Client: The target is the dihydrolipoyllysine-residue acyltransferase component of the branched-chain alpha-ketoacid dehydrogenase complex.

Target sequence: MRGFDEDMAQQNEKTFHLPDLGEGLVEATVLEWLAGPGERVERNGPLVEVETTKSAAEIPSPHAGVVRRLHAEEGDVVEVGAPLVTFEVEAEEDGAGIVGTVPAGEPPRRRVRLTPPEDD

Starting minibinder: SYYYYKYLRKYYIFRLILARRGRIIQAIARRGGANARRELRINYQTYYKIYRKVQRLRAKVRRYANQ

In silico complex, binder last:
């Protein structure tokens, strides 16, 4: 199962389905895509604006990554639970605000400190 | 042409969406109530957004009508 591009792509893809927007709604109409195929998006960044019977609503991206496929066009009616967009996802954001220090300028190799810090 | 019918279909769809939003606005205005001003503001913002998209689609339909 290794060395096949298809397997690697499948492991890094996620499909986002139209979520329940409340109010007993079963569908929404796509007003405008704010990101398209090949575009990078941030988690919680602009993705799609939809219209419900109540109002327009912006649905933010659930993932950081590259938009791979849109499952609906502007003007289409999409049911709750139906596929909306497929991402090629990036590594999760847990590294964006790394707590602690990284040794200056060195590759991430395990290093053994020869001397402990001062002030034990 | 392919682009003509593509934009014509979208234009028709978004005109229906615009009309539906207009009816919702009229219903809110007739009902009134404590939140009517806020609801109308939100709905007019939505209406105007769709209206501008309709106008852009109309321009594309006209552009491709001669091709």
């Amino acid at each position: 199962m290794r060395g096949f591009d298809e397997d690697m792509a499948q492991q890094n893809e996620k499909t986002f389905h139209l979520p329940d927007l409340g109010e007993g709604l079963v569908e929404a109409t796509v007003l405008e895509w704010l990101a398209g195929p090949g575009e990078r998006v941030e988690r919680n960044g602009p993705l799609v604006e939809v219209e419900t019977t109540k109002s327009a609503a912006e649905i933010p991206s659930p993932h950081a990554g590259v938009v791979r496929r849109l499952h609906a066009e502007e003007g289409d009616v999409v049911e709750v639970g139906a596929p909306l967009v497929t991402f090629e996802v990036e590594a999760e954001e847990d590294g964006a605000g790394i707590v602690g220090t990284v040794p200056a300028g060195e590759p991430p190799r395990r290093r053994v400190r020869l001397t402990p810090p001062e002030d034990d | 042409s392919y682009y003509y019918y593509k934009y014509l279909r979208k234009y028709y769809i978004f005109r229906l969406i615009l009309a539906r939003r207009g009816r919702i606005i009229q219903a809110i205005a007739r009902r009134g109530g404590a939140n009517a001003r806020r609801e109308l503001r939100i709905n007019y913002q939505t209406y105007y957004k769709i209206y501008r998209k309709v106008q852009r689609l109309r321009a594309k339909v006209r552009r491709y009508a001669n091709q």

Consultant: All structures and binding effects here are computed, not measured, and may be mistaken.

Client: Predict the consequence of the binder mutation Arg9→Gly for target engagement.

Consultant: Probably stronger engagement. Arg9, in helix 1, only grazes target Glu73, and glycine makes no lasting contact. The binder repositions, but the contacts don't explain the gain. This becomes the current lead.

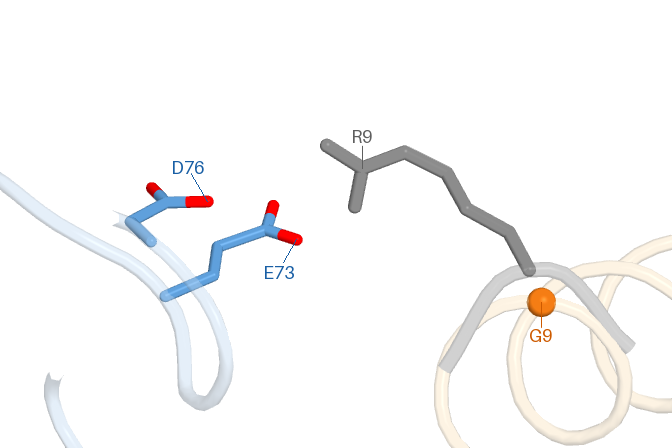
Arg9→Gly near target Glu73 and Asp76, with the old side chain gray, the new residue orange and target residues blue. Throughout, dashed lines are the polar contacts of just the one model drawn; the text follows the consensus of the predictions, so the two can differ.

Client: Rate Arg20→Gln as positive, negative or null for affinity.

Consultant: Strongly negative, most likely. Arg20 in helix 1 forms a salt bridge with target Glu51. With neutral glutamine, no reliable binding pose emerges, suggesting that this charge pair anchors the binder.

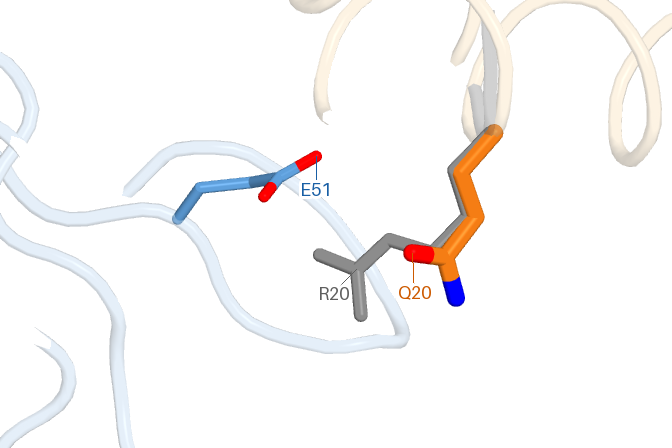
Arg20→Gln beside target Glu51.

Client: Is Arg63→Tyr something I'd regret ordering, binding-wise?

Consultant: No, predicted binding improves, so it carries forward. Neither side chain at this helix 2 position steadily touches the target. The benefit may be indirect: binder Lys10 gains a salt bridge to target Glu73 and a hydrogen bond to the backbone of target Glu74.

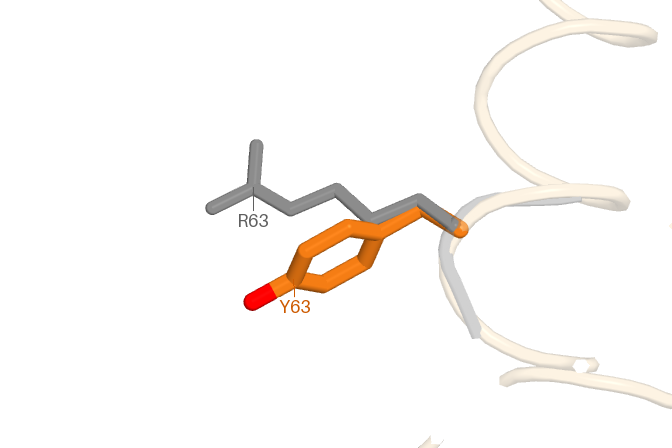
Arg63→Tyr, with no target residue near enough to draw.

Client: Does Lys10→Met with Gln45→Tyr bind less or more avidly than the current lead?

Consultant: Far less avidly, by prediction. Methionine cannot reproduce Lys10's polar links from helix 1 to target Glu73 and Glu74, while Gln45 in helix 2 has no stable partner to lose. The binder's placement becomes uncertain, and this round cannot separate the mutations.

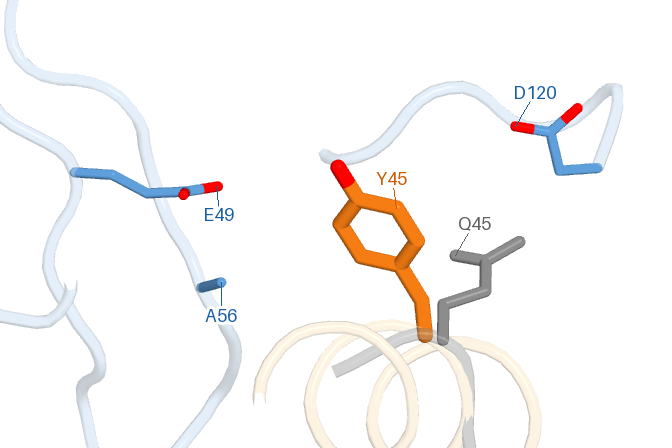
Gln45→Tyr with target Glu49, Ala56 and Asp120.

Client: What do Phe14→Trp and Ile42→Arg together do to engagement?

Consultant: They probably weaken it greatly. Phe14 in helix 1 rests against target Leu31, Glu74 and Gly75, and Ile42 in helix 2 brushes target Lys54 and Ser55. The variant has no convincing fit. An oversized ring or a positive charge near that lysine could be responsible.

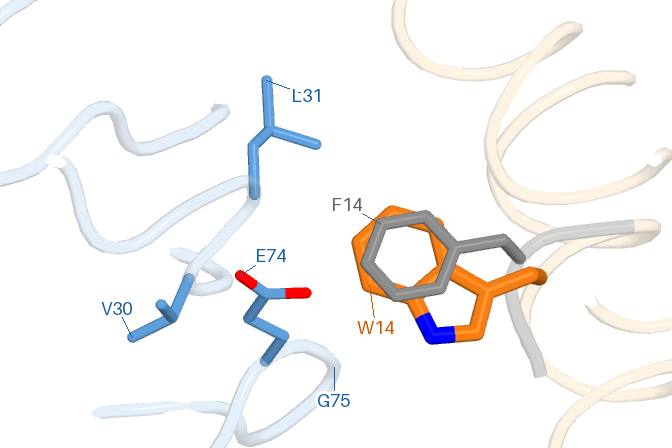
Phe14→Trp among target Val30, Leu31, Glu74 and Gly75.

Client: Is Lys49→Leu positive, negative or null for affinity?

Consultant: Negative, most likely. Lys49 in helix 2 lies against target Glu49 and Ala56 and pairs with the glutamate's charge. Leucine still touches Glu49 but loses Ala56 and the salt bridge, a plausible cause. Binder Lys10 also trades its earlier links for a bridge to target Glu74.

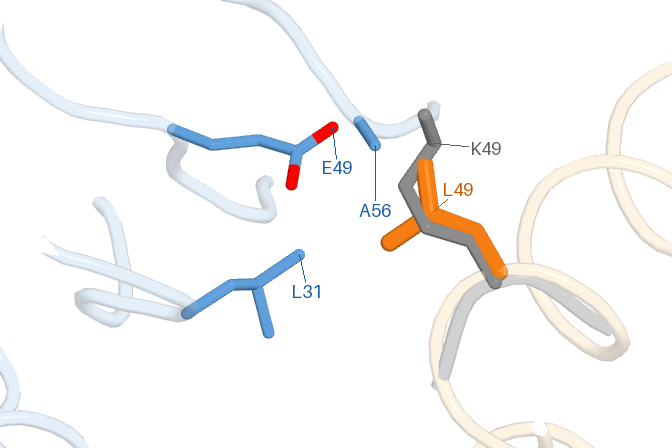
Lys49→Leu near target Leu31, Glu49 and Ala56.

Client: Would I regret ordering Ile42→Val with Asn43→Tyr?

Consultant: Probably; modelled binding gets much worse. Both original helix 2 residues skim target Lys54, and Ile42 also skims target Ser55. Such light contacts don't explain why the variant cannot be placed reliably.

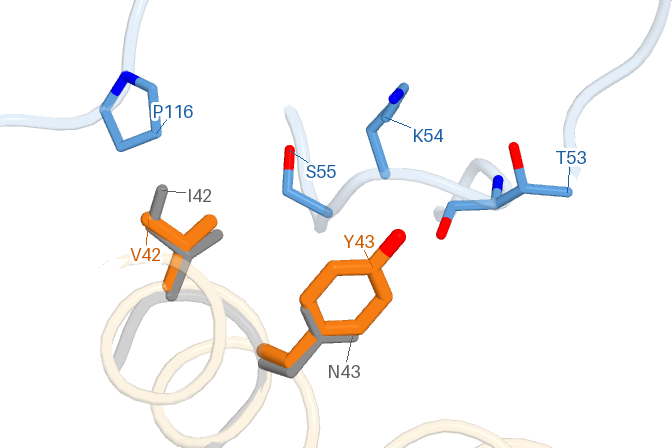
Ile42→Val and Asn43→Tyr near target Thr53, Lys54 and Ser55.

Client: Does Lys10→Leu bind less or more avidly than the current lead?

Consultant: Less avidly, I expect. Leucine merely grazes target Glu74, giving up the backbone hydrogen bond there and the salt bridge to target Glu73. This acidic patch seems to prefer a positive partner.

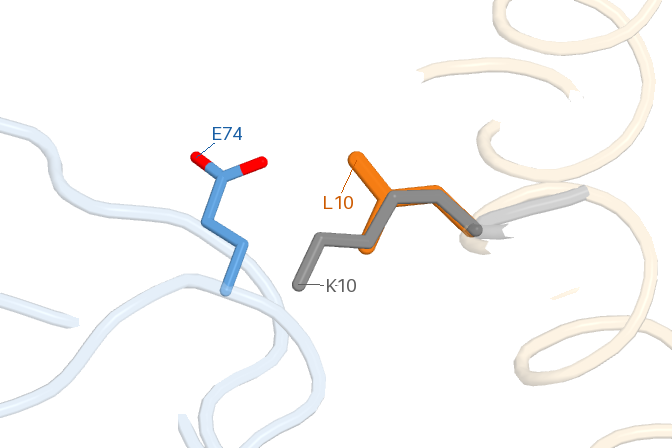
Lys10→Leu beside target Glu74.

Client: Predict how Arg38→Gln with Lys49→Leu affects engagement.

Consultant: Probably weaker engagement. Position 38 in helix 2 has no steady contact either way, and Leu49 again lacks the bridge to target Glu49. The binder moves, and its Lys10 loses its links to target Glu73 and Glu74. Lys49→Leu is unfavorable alone and may account for this.

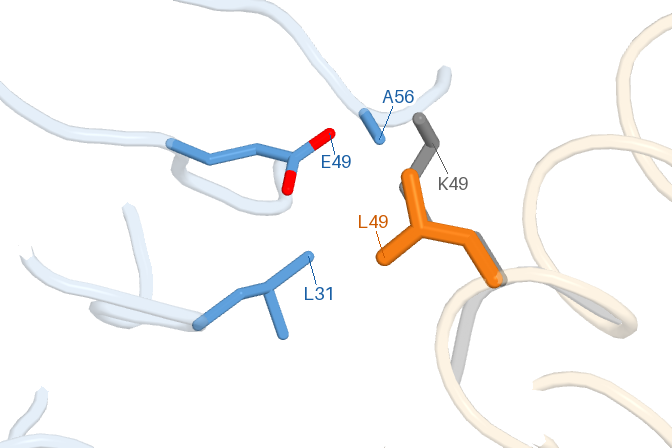
Lys49→Leu with target Leu31, Glu49 and Ala56.

Client: How would you rate Phe14→Lys for affinity?

Consultant: Strongly negative, most likely. Lysine touches target Leu31, hydrogen-bonds to its backbone and bridges to target Glu74, but the ring's packing against Glu74 and Gly75 is gone. The binder shifts: its Ile17 and Lys53 settle against Leu31, its Lys10 swaps its earlier links for a Glu74 bridge, and its Thr46 loses a hydrogen bond to target Ala56's backbone. New polar contacts apparently cannot replace the aromatic fit.

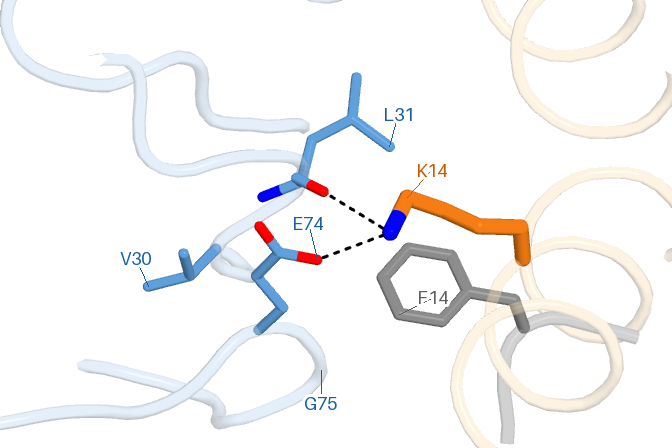
Phe14→Lys among target Val30, Leu31, Glu74 and Gly75.

Client: Is Lys49→Leu with Leu57→Tyr an order I'd regret?

Consultant: Probably; predicted binding is far worse. Tyr57 in helix 2 adds a hydrogen bond to target Glu74 where leucine has no steady contact, but the bridge to target Glu49 disappears and the pose changes. The contacts leave unclear why this fares worse than Lys49→Leu alone.

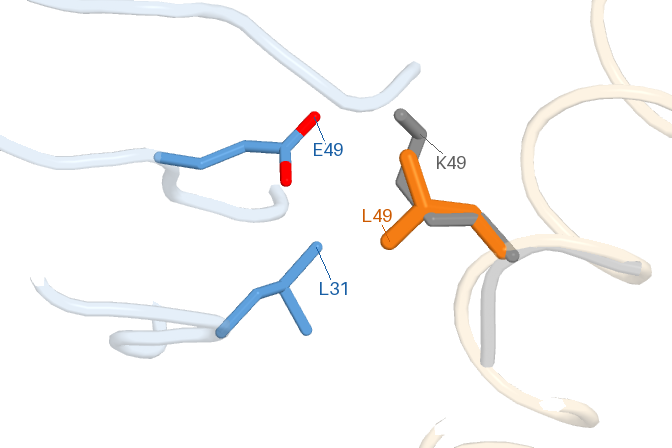
Lys49→Leu beside target Leu31 and Glu49.

Client: Tell me whether Ile50→Tyr binds less or more avidly than the current lead.

Consultant: Much less avidly, by prediction. Ile50 in helix 2 nestles against target Leu31 and Glu51. Tyrosine leaves no dependable pose, perhaps because its ring is too bulky for that space.

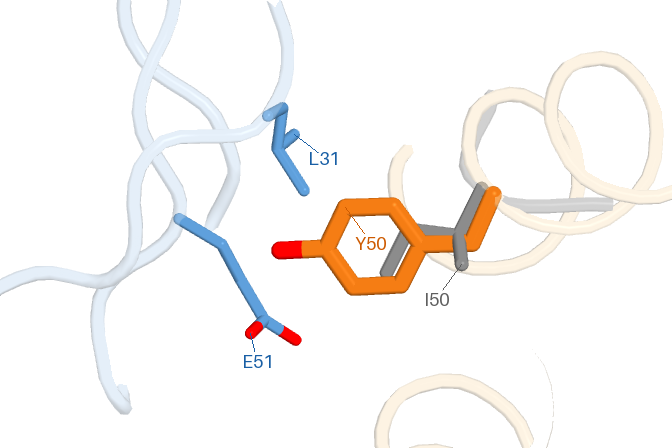
Ile50→Tyr near target Leu31 and Glu51.

Client: What happens to engagement with Arg21→Lys and Asn43→Asp?

Consultant: It probably falls sharply. Arg21 in helix 1 lies against target Glu51, forms a salt bridge with it and hydrogen-bonds to the backbones of target Thr52 and Thr53. Binder Asn43 only brushes target Lys54. The variant's placement is unresolved. Lysine keeps the charge but lacks arginine's spread of hydrogen-bond donors, a possible cause, though the aspartate may contribute.

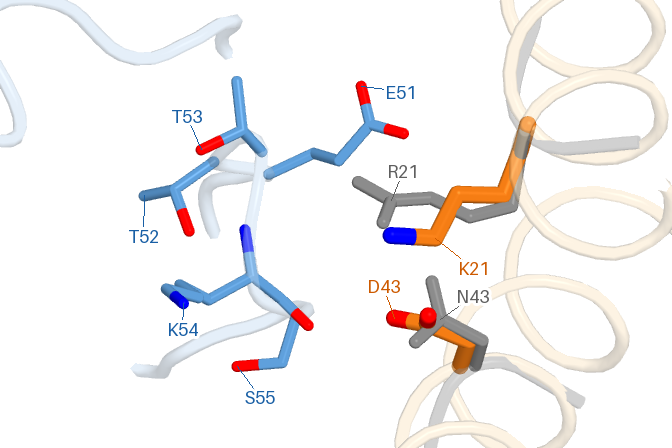
Arg21→Lys and Asn43→Asp along target Glu51 through Ser55.

Client: Rate Ile24→Arg with Gln55→Glu for affinity.

Consultant: Positive, most likely, and both join the current lead. Ile24 in helix 1 has no lasting contact, whereas arginine reaches the target's loop at Thr53, resting on it and hydrogen-bonding to its backbone. Position 55 in helix 2 stays unengaged. As the pose adjusts, binder Arg20 gains a hydrogen bond to target Thr29, and binder Lys10 exchanges its earlier links for a bridge to target Glu74. Neither mutation is tested alone, so the credit belongs to the pair.

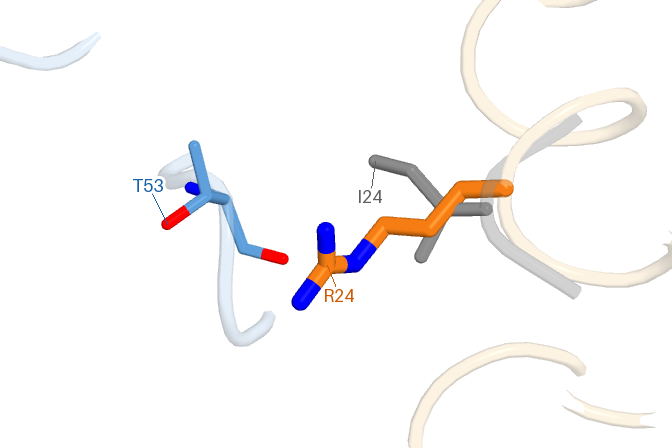
Ile24→Arg beside target Thr53.

Client: Would I regret Ile17→Thr with Lys53→Arg?

Consultant: Probably; computed binding drops steeply. Ile17 in helix 1 lightly touches target Thr29, Glu51 and Gly75. Lys53 in helix 2 bridges to target Glu74 and hydrogen-bonds to target Leu31's backbone. No credible pose remains, and either lost hydrophobic bulk or arginine's larger head could be why.

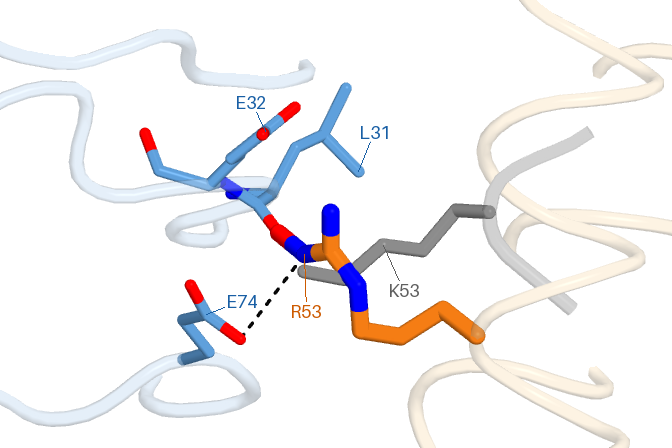
Lys53→Arg near target Leu31, Glu32 and Glu74.

Client: Does Phe14→Trp alone bind less or more avidly than the current lead?

Consultant: Far less avidly, I expect. Phenylalanine fits against target Leu31, Glu74 and Gly75, while tryptophan by itself leaves the docking uncertain. Size and shape seem to matter here beyond being aromatic.

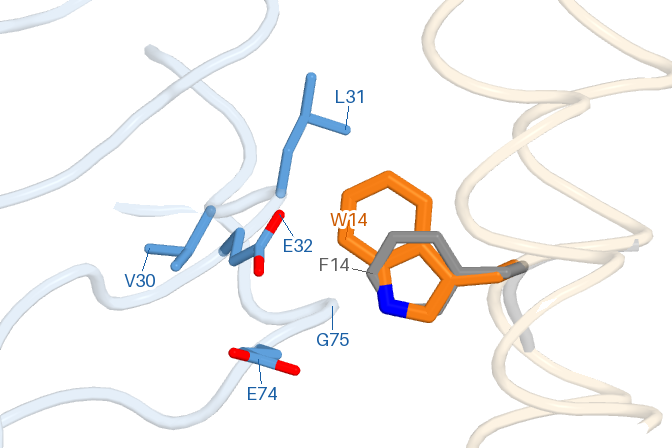
Phe14→Trp with target Val30, Leu31, Glu32, Glu74 and Gly75.

Client: Predict the effect of Lys49→Glu on engagement.

Consultant: Probably much weaker engagement. A salt bridge gives way to a negative charge close to target Glu49. Repulsion would explain why this costs more than neutral leucine does alone.

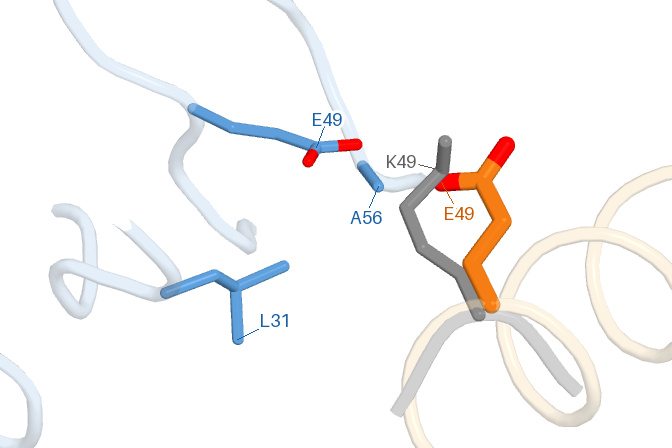
Lys49→Glu near target Leu31, Glu49 and Ala56.

Client: Is Arg21→Leu positive, negative or null for affinity?

Consultant: Strongly negative, most likely. Leucine can neither pair with target Glu51 nor donate side-chain hydrogen bonds to the backbones of target Thr52 and Thr53, and no trustworthy pose appears. That polar network looks central.

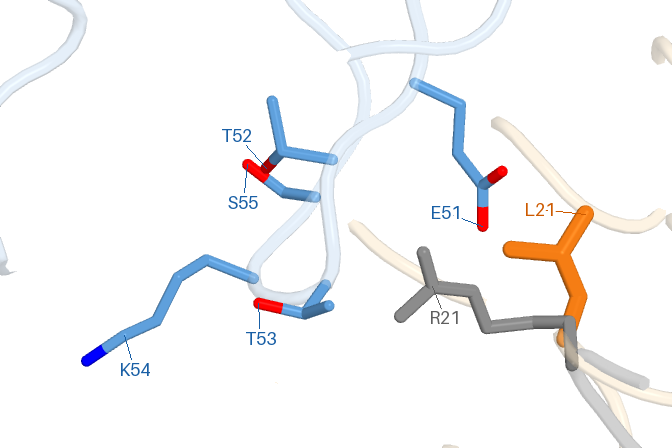
Arg21→Leu along target Glu51 through Ser55.

Client: Would I regret ordering Arg20→Lys with Lys60→Tyr?

Consultant: Probably; predicted binding is much worse. Arg20 links target Thr29 and Glu51, while Lys60 in helix 2 has no steady partner. The variant lacks a clear placement. The shorter lysine may fail to span those target residues, though Tyr60 could also matter.

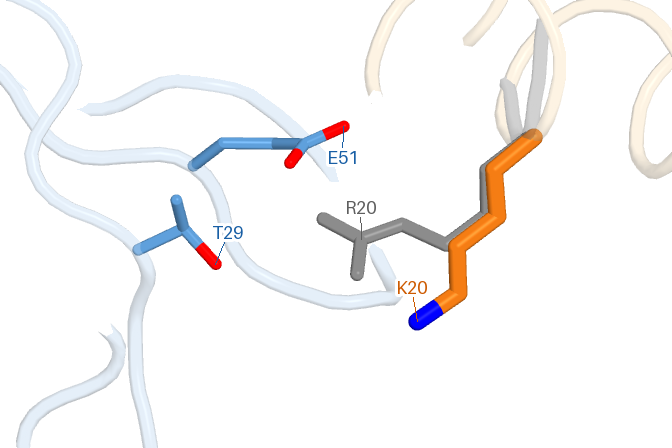
Arg20→Lys beside target Thr29 and Glu51.

Client: Which design comes out best?

Consultant: The one carrying Arg9→Gly, Ile24→Arg, Gln55→Glu and Arg63→Tyr. It is predicted to bind far better than the start, with a confidently modelled interface.

Final sequence: SYYYYKYLGKYYIFRLILARRGRRIQAIARRGGANARRELRINYQTYYKIYRKVERLRAKVRYYANQ

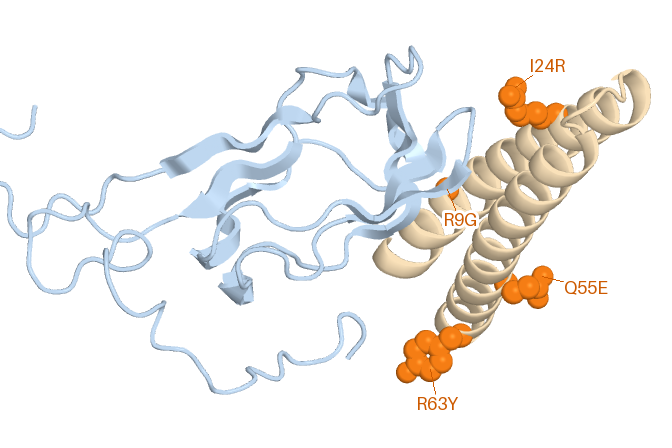
The final complex, with the target pale blue, the binder pale orange and side chains that differ from the start as orange spheres.

Client: What does this target want from a binder?

Consultant: The predictions favor positive side chains facing its glutamates, around closely fitted hydrophobic contacts. On helix 1, that means Arg20 and Arg21 at target Glu51, Lys10 at target Glu74 and possibly Arg24 at target Thr53. On helix 2, Lys49 pairs with target Glu49, Lys53 with target Glu74 and the untested Arg56 with target Glu32.

For packing, they favor binder Phe14 and Ile50 against target Leu31, with binder Ile42 and Thr46 along the target strand at Ser55 and Ala56.

They disfavor enlarging binder Phe14 or Ile50, replacing Phe14 with lysine, neutralizing binder positions 10, 20, 21 or 49, and placing an acid opposite target Glu49. Even swaps between arginine and lysine at binder positions 20, 21 and 53 deserve caution, although each appears only alongside another mutation.